Our target was the BclA C-terminal domain-containing protein from Eubacteriales, or possibly one domain of it: MANGTQITLKPGYYLVSYHVSVYLRSAGFMQVTPSYNGAPHLELGIYSRTSEASTVGGSNTIVISVPSDTNFTLTYNSNAMSVEGAATVSVVKLQA

We started from this 81-residue minibinder: SPYQVVLGQIQEDNDGNLFFLFGVYDEDGNPVAAFIISYDGEDLEIEDYLLLGDLTEEELEEILEEMYEIIEEFIRRFFRR

Predicted structure:
């Protein structure tokens, strides 16, 4: 699921939680970036690096404000071959 | 500076290096830049960046200085150096 996950959100406030893990076959990094409200938000993402072949990953839980319809997406980037990826995304609309 | 510098996540790799993820926003809350800055226990380095808006060289220097100050304060507070 790392790339291409797309969730359409109506205006409101949302609690969004995501977790991504992969096995990198060599030294390198994985980077997952959430995009919403028309822009990527790198600082809310996951950046995990290793100096040898290893499982890397992370998670984040954020609260976002959606002023108009938007797509929430997670984009995966890496400089090493990755396998055995797992990802979860949970979205809960908060009561206004 | 009219830009707001936001520290998001701090991550640690298997070797103990820290990675500071910054977002930079204009007055209207639009993202204009983002940075990943690493700390290896001695030096800070820019690992990656993304420019989304038209920032002048002077504005970039001010933003970088602010990010370094935030990192240095974090290090001082949590490592008592």
């Amino acid at each position: 699921m790392a790339n291409g996950t797309q969730i359409t959100l109506k205006p409101g406030y949302y609690l969004v939680s995501y977790h991504v893990s992969v096995y990198l076959r060599s030294a390198g990094f994985m980077q997952v970036t959430p995009s919403y409200n028309g822009a990527p938000h790198l600082e809310l993402g996951i950046y995990s690096r290793t100096s040898e072949a290893s499982t890397v990953g992370g998670s984040n839980t954020i609260v976002i404000s959606v002023p108009s319809d938007t797509n929430f997406t997670l984009t995966y980037n890496s400089n090493a071959m990755s396998v055995e990826g797992a990802a979860t995304v949970s979205v809960v609309k908060l009561q206004a | 500076s009219p830009y707001q510098v936001v520290l998001g996540q701090i991550q640690e790799d298997n070797d103990g290096n820290l990675f500071f993820l910054f977002g930079v926003y204009d007055e209207d809350g639009n993202p204009v830049a983002a940075f990943i800055i690493s700390y290896d226990g001695e030096d800070l380095e820019i690992e990656d960046y993304l420019l989304l808006g038209d920032l002048t060289e002077e504005e970039l220097e001010e933003i970088l200085e602010e990010m370094y100050e935030i990192i240095e304060e974090f290090i001082r507070r949590f490592f008592r150096r």

The site ran along the target from A39 to S51, through a loop, a short helix and a strand, with Q31, S59 and N60 nearby. The binder faced it with four strands and their loops. Every structure was computed, and every change in binding reflects how a prediction model judged the interface, so nothing was measured. Each mutant was built on the best design so far, which I'll call the reference, and compared with it.

## Mutant 1: I36E

We began in the binder's third strand, where I36 packed against the target's L42 and Y47. The predicted outcome of I36E was a less stable complex. The model could not place this mutant reliably, probably because a charged carboxylate is costly to bury against a leucine and an aromatic ring.

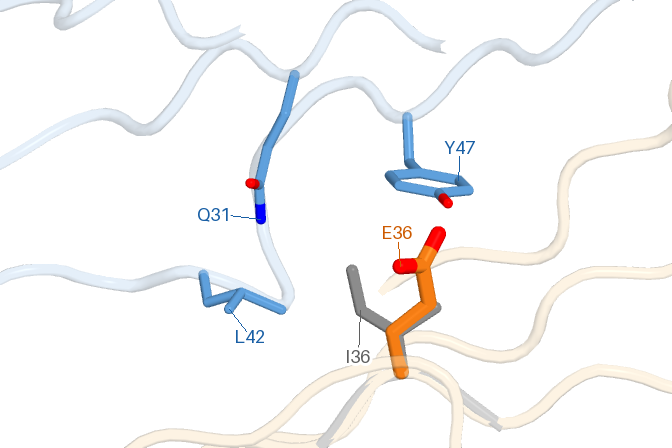
I36E, overlaid on the earlier design's pose, with the old side chain gray, the new one orange, and target Q31, L42 and Y47 blue. Each close-up shows one of several predicted models, with close polar atoms joined by dashes; a bond that most other predictions lack is treated as absent in the text.

## Mutant 2: A34V

On the same strand, the binder's A34 rested on target L42. On this prediction, A34V would make binding weaker. Again no dependable pose emerged. Valine is hydrophobic too, but its two extra methyl groups may not have fitted where alanine did.

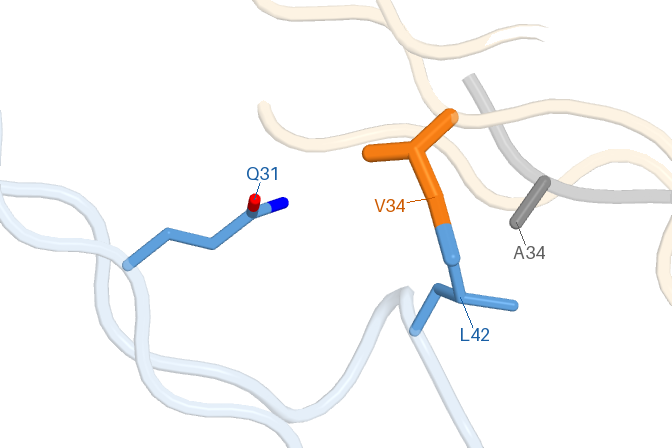
A34V beside target Q31 and L42.

## Mutant 3: Q11N+F22I

In the binder's first strand, Q11 packed on target I46 and Y47 and hydrogen-bonded to the Y47 backbone. In the second, F22 only grazed target E43. With Q11N+F22I, predicted binding improved, and this became the reference.

N11 kept the bond and the packing on Y47, while I22 remained marginal. The shorter amide may have held that bond with less flexibility, but this pair alone could not tell us which mutation mattered.

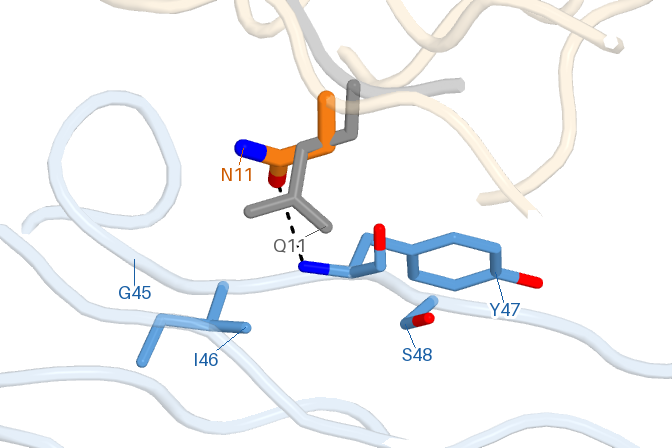
Q11N with target G45, I46, Y47 and S48.

## Mutant 4: E47N+L52I

The binder's E47, in its fourth strand, formed a salt bridge with target R49, and its loop residue L52 lay against target P40. Carrying E47N+L52I, the binder was expected to attach less firmly. Its position on the target became uncertain. Losing the charge pair is a plausible cause, though isoleucine's different shape could also have contributed.

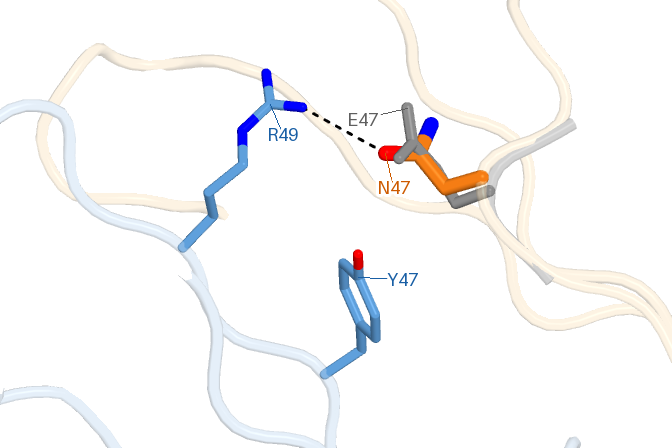
E47N near target Y47 and R49.

## Mutant 5: Q9L+A34I

The binder's Q9, in the first strand, hydrogen-bonded to the target's G45 backbone and to N60, on which it also packed; A34 sat against target L42. Our model suggested that Q9L+A34I hindered recognition of the target, and it offered no trustworthy pose. Leucine cannot make side-chain hydrogen bonds, and isoleucine may have crowded position 34, so either could have been responsible.

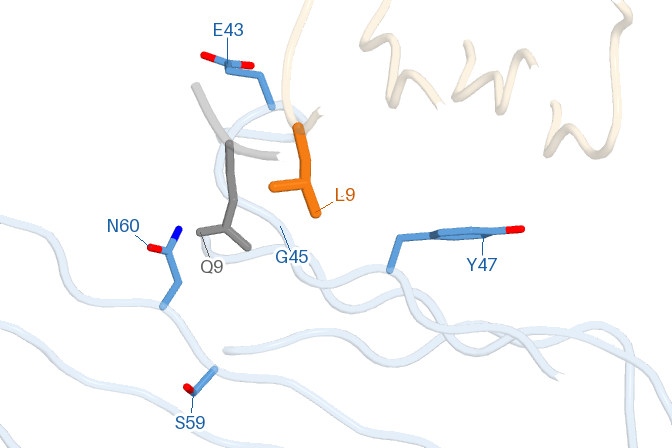
Q9L among target E43, G45, Y47, S59 and N60.

## Mutant 6: Q9N

Here the binder's Q9, with its bonds to target G45 and N60, was shortened by one carbon. When Q9N was applied, predicted binding went up sharply, giving a new reference.

N9 bonded to the backbones of target G45 and S59 and still packed on N60. Along the strand, the binder's G8 and E12 gained backbone hydrogen bonds to target N60 and S48, respectively, and its N11 picked up target I46. My reading is that the shorter amide let the whole strand settle closer.

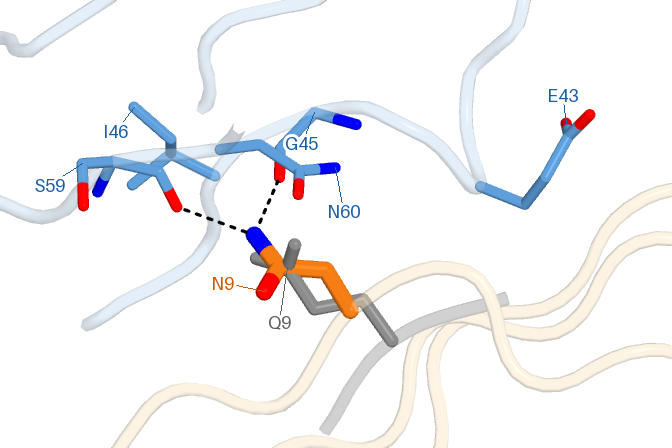
Q9N with target E43, G45, I46, S59 and N60.

## Mutant 7: G23R

The binder's G23, in the second strand, only brushed target E43. G23R was predicted to destabilize the complex severely, and no convincing pose was found. You might expect arginine to pair with that glutamate, but there was probably no room for so long a side chain.

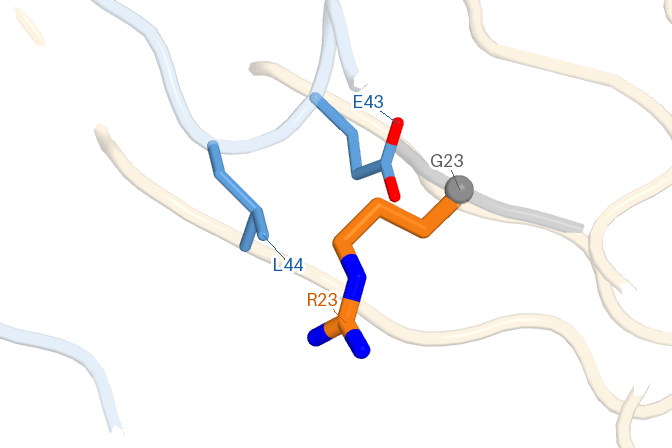
G23R, overlaid on the earlier design's pose, near target E43 and L44.

## Mutant 8: I36E

I36E came up again, now on the Q9N reference, where the binder's I36 still packed on target L42 and Y47. On this prediction, it would make binding far weaker. The model again failed to settle on a pose, so the gains in the first strand apparently could not offset a charge in this hydrophobic patch.

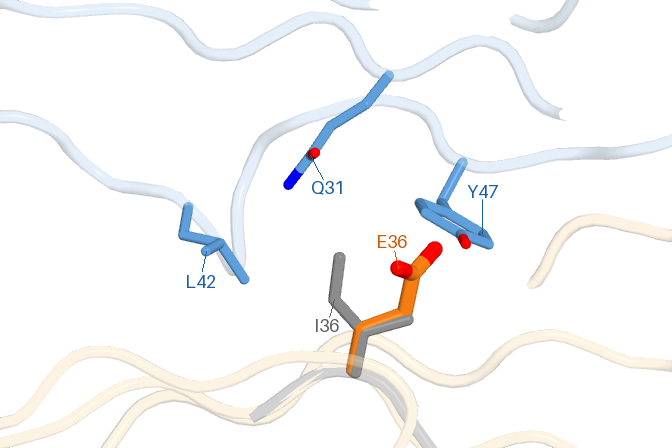
I36E, overlaid on the earlier design's pose, beside target Q31, L42 and Y47.

## Mutant 9: I22F

This mutation restored phenylalanine at binder position 22, where isoleucine hardly reached target E43. With I22F, computed binding held about steady, and the reference stayed.

F22 was just as peripheral. Contacts shifted elsewhere, including loss of the binder's G8 and E12 backbone bonds, so those bonds alone cannot explain the benefit of Q9N. The result also suggests that Q11N drove the gain in mutant 3.

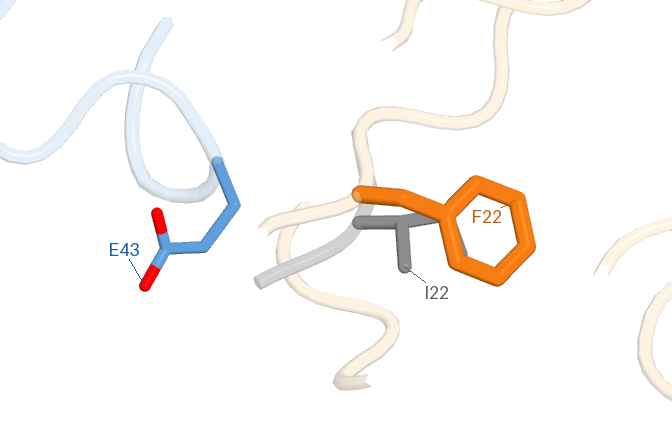
I22F near target E43.

## Mutant 10: L52Y

By now the binder's L52 made only glancing contact with target P40. Carrying L52Y, the binder was predicted to attach more firmly, and this became the reference.

Y52 hydrogen-bonded to the P40 backbone, although the binder's E12 lost its bond to target S48. Tyrosine presumably supplied both reach and a hydrogen-bond donor, which leucine lacks.

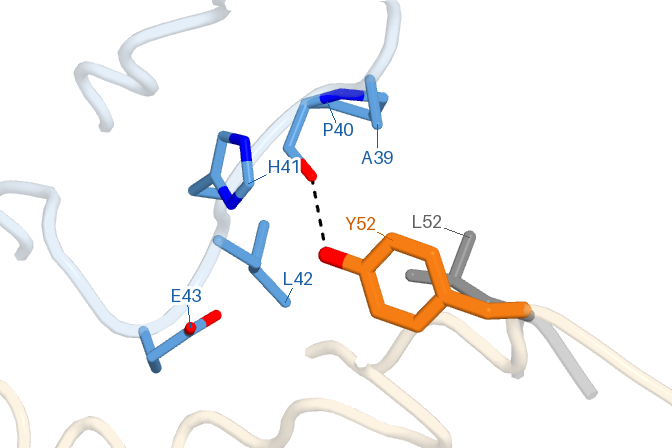
L52Y beside target A39, P40, H41, L42 and E43.

## Mutant 11: Y52I

Next, isoleucine replaced the binder's Y52, the residue bonded to the backbone of target P40. Our model suggested that Y52I greatly hindered recognition. I52 kept no consistent contact with the target, likely because it was too short and had no polar group to offer.

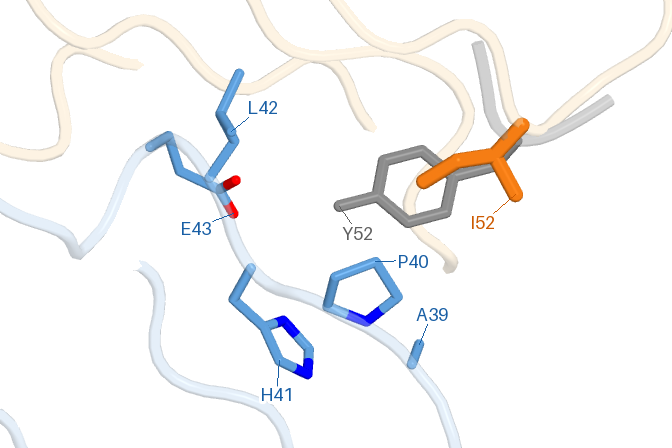
Y52I beside target A39, P40, H41, L42 and E43.

## Mutant 12: E73D

The binder's E73 lay in its helix, with no lasting target contact. When E73D was applied, predicted binding stayed essentially flat. D73 made no such contact either, as you would expect for a conservative swap away from the interface, and it was not kept.

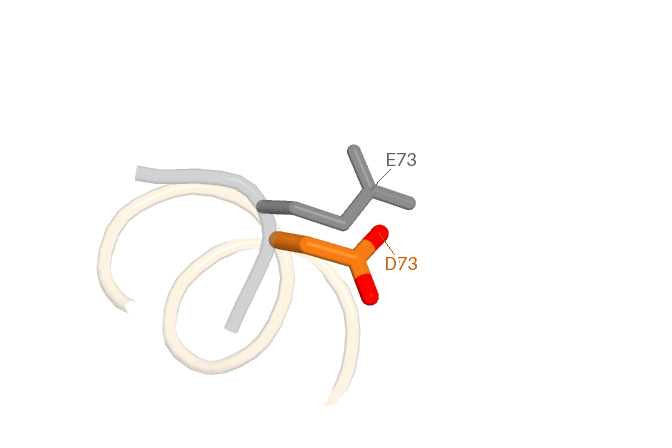
E73D, with no target residue close enough to draw.

## Mutant 13: N9Q+Y52H

The binder's N9 bonded to the backbones of target E43, G45 and S59 and packed on N60, while its Y52 bonded to target P40. The predicted outcome of N9Q+Y52H was a less stable complex.

Q9 retained the G45 and S59 bonds and the N60 packing, but the main-chain bond to E43 disappeared, as did binder G8's bond to N60. H52 merely skimmed target A39 and P40. Both ends of the interface seemed to loosen, so I can't apportion the loss.

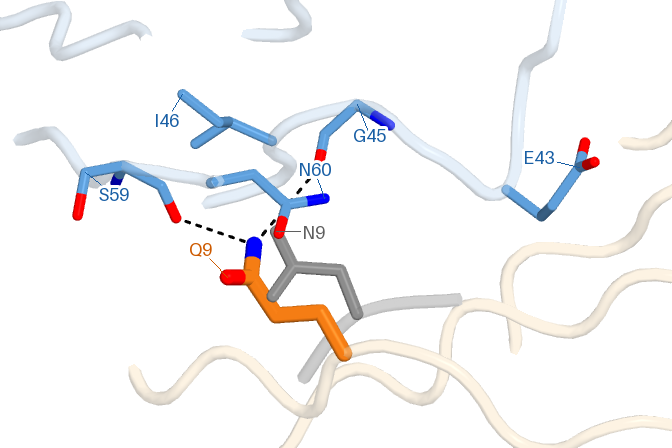
N9Q with target E43, G45, I46, S59 and N60.

## Mutant 14: I36L

In the reference, the binder's I36 packed on target Q31, L42 and Y47. On this prediction, I36L would make binding much weaker.

L36 held only Y47, and the binder's F19 and E47 lost their packing on target S48 and Y47, respectively. Leucine is isoleucine's isomer, so hydrophobicity was evidently not enough; the position of the branch probably determined the fit.

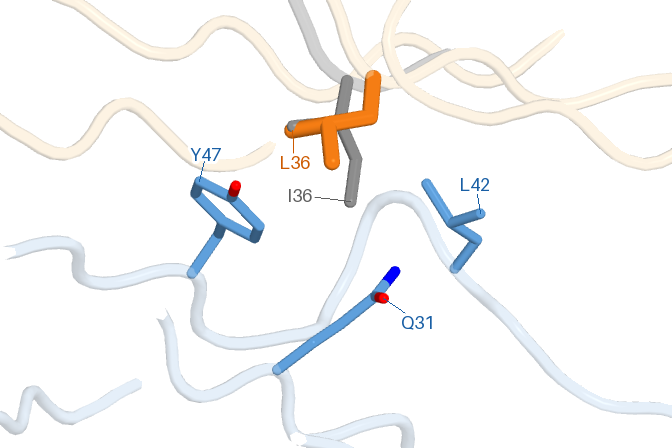
I36L against target Q31, L42 and Y47.

## Mutant 15: M67I

The binder's M67 was another helix residue with no persistent target contact. With M67I, modelled binding was about the same. I67 also stayed clear of the target, which likely explains the indifference, and the reference was unchanged.

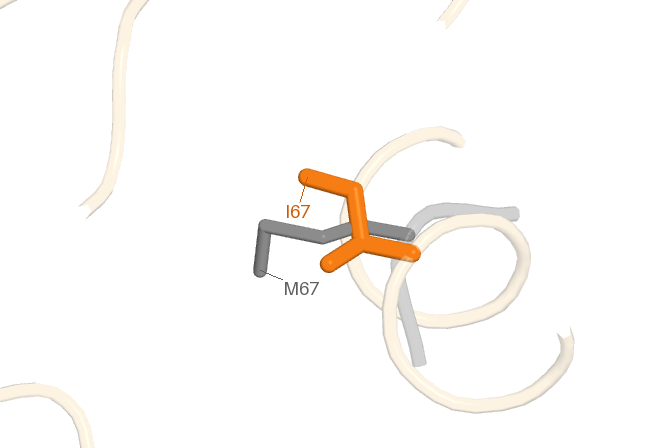
M67I, with no target residue near enough to show.

## Mutant 16: Y52Q

This time glutamine replaced the binder's Y52, hydrogen-bond partner of target P40. Carrying Y52Q, the binder was expected to attach less firmly.

Yet Q52 still bonded to the P40 backbone, so the contacts don't explain the drop. Perhaps tyrosine's rigid ring presented its donor better than a flexible chain could.

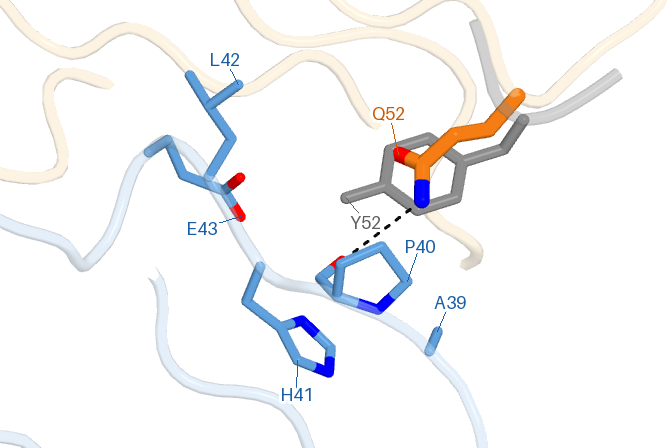
Y52Q beside target A39, P40, H41, L42 and E43.

## Mutant 17: F19G+L21M

In the binder's second strand, F19 packed on target Y47, S48 and R49, and L21 on target E43, G45 and I46. Our model suggested that F19G+L21M strongly hindered recognition.

M21 kept leucine's partners, whereas G19 lost steady contact with the target. The binder's G8 and N9 also gave up backbone bonds to target N60 and E43. Removing the aromatic ring is the likelier cause, though neither mutation was tested alone.

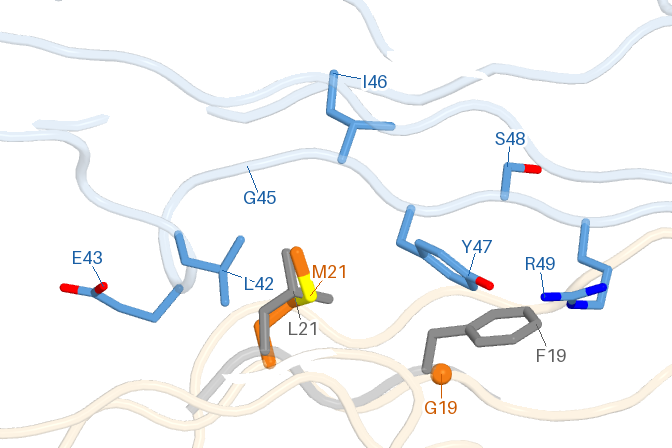
F19G+L21M with target L42, E43 and G45 through R49.

## What the target wants

The best design was mutant 10, which carried Q9N+Q11N+F22I+L52Y: SPYQVVLGNINEDNDGNLFFLIGVYDEDGNPVAAFIISYDGEDLEIEDYLLYGDLTEEELEEILEEMYEIIEEFIRRFFRR

It was predicted to bind far better than the starting design, with a confidently modelled interface.

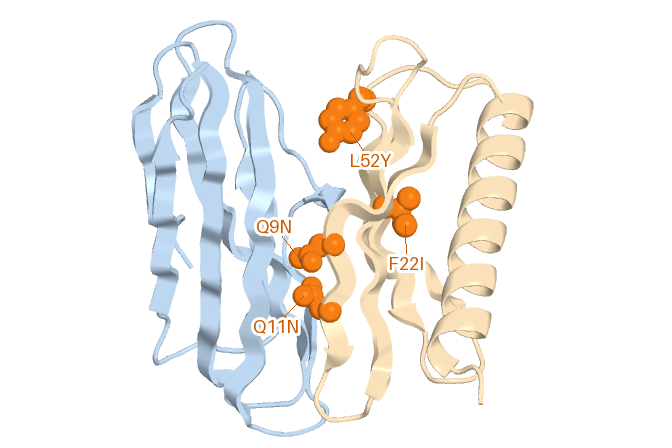
The whole final complex, with the target pale blue, the binder pale orange, and side chains that differ from the start as orange spheres.

So what did the predictions favor? Along the binder's first strand, they favored short amides that bond to the target's backbone: N9 for G45 and S59 and, less directly tested, N11 for Y47. Against target L42 and Y47, they favored closely fitted hydrophobic side chains, with isoleucine at binder position 36 and a small alanine at 34. In the loop, they preferred tyrosine at 52, reaching the backbone of target P40. The binder's aromatic F19 and acidic E47, both meeting target Y47 and R49, looked worth keeping, though each was changed only in a pair.

They argued against charge or altered branching at binder position 36, extra bulk at 34, arginine in place of G23, and shorter or floppier residues at 52. The swaps tried at binder positions 22, 67 and 73 made little predicted difference.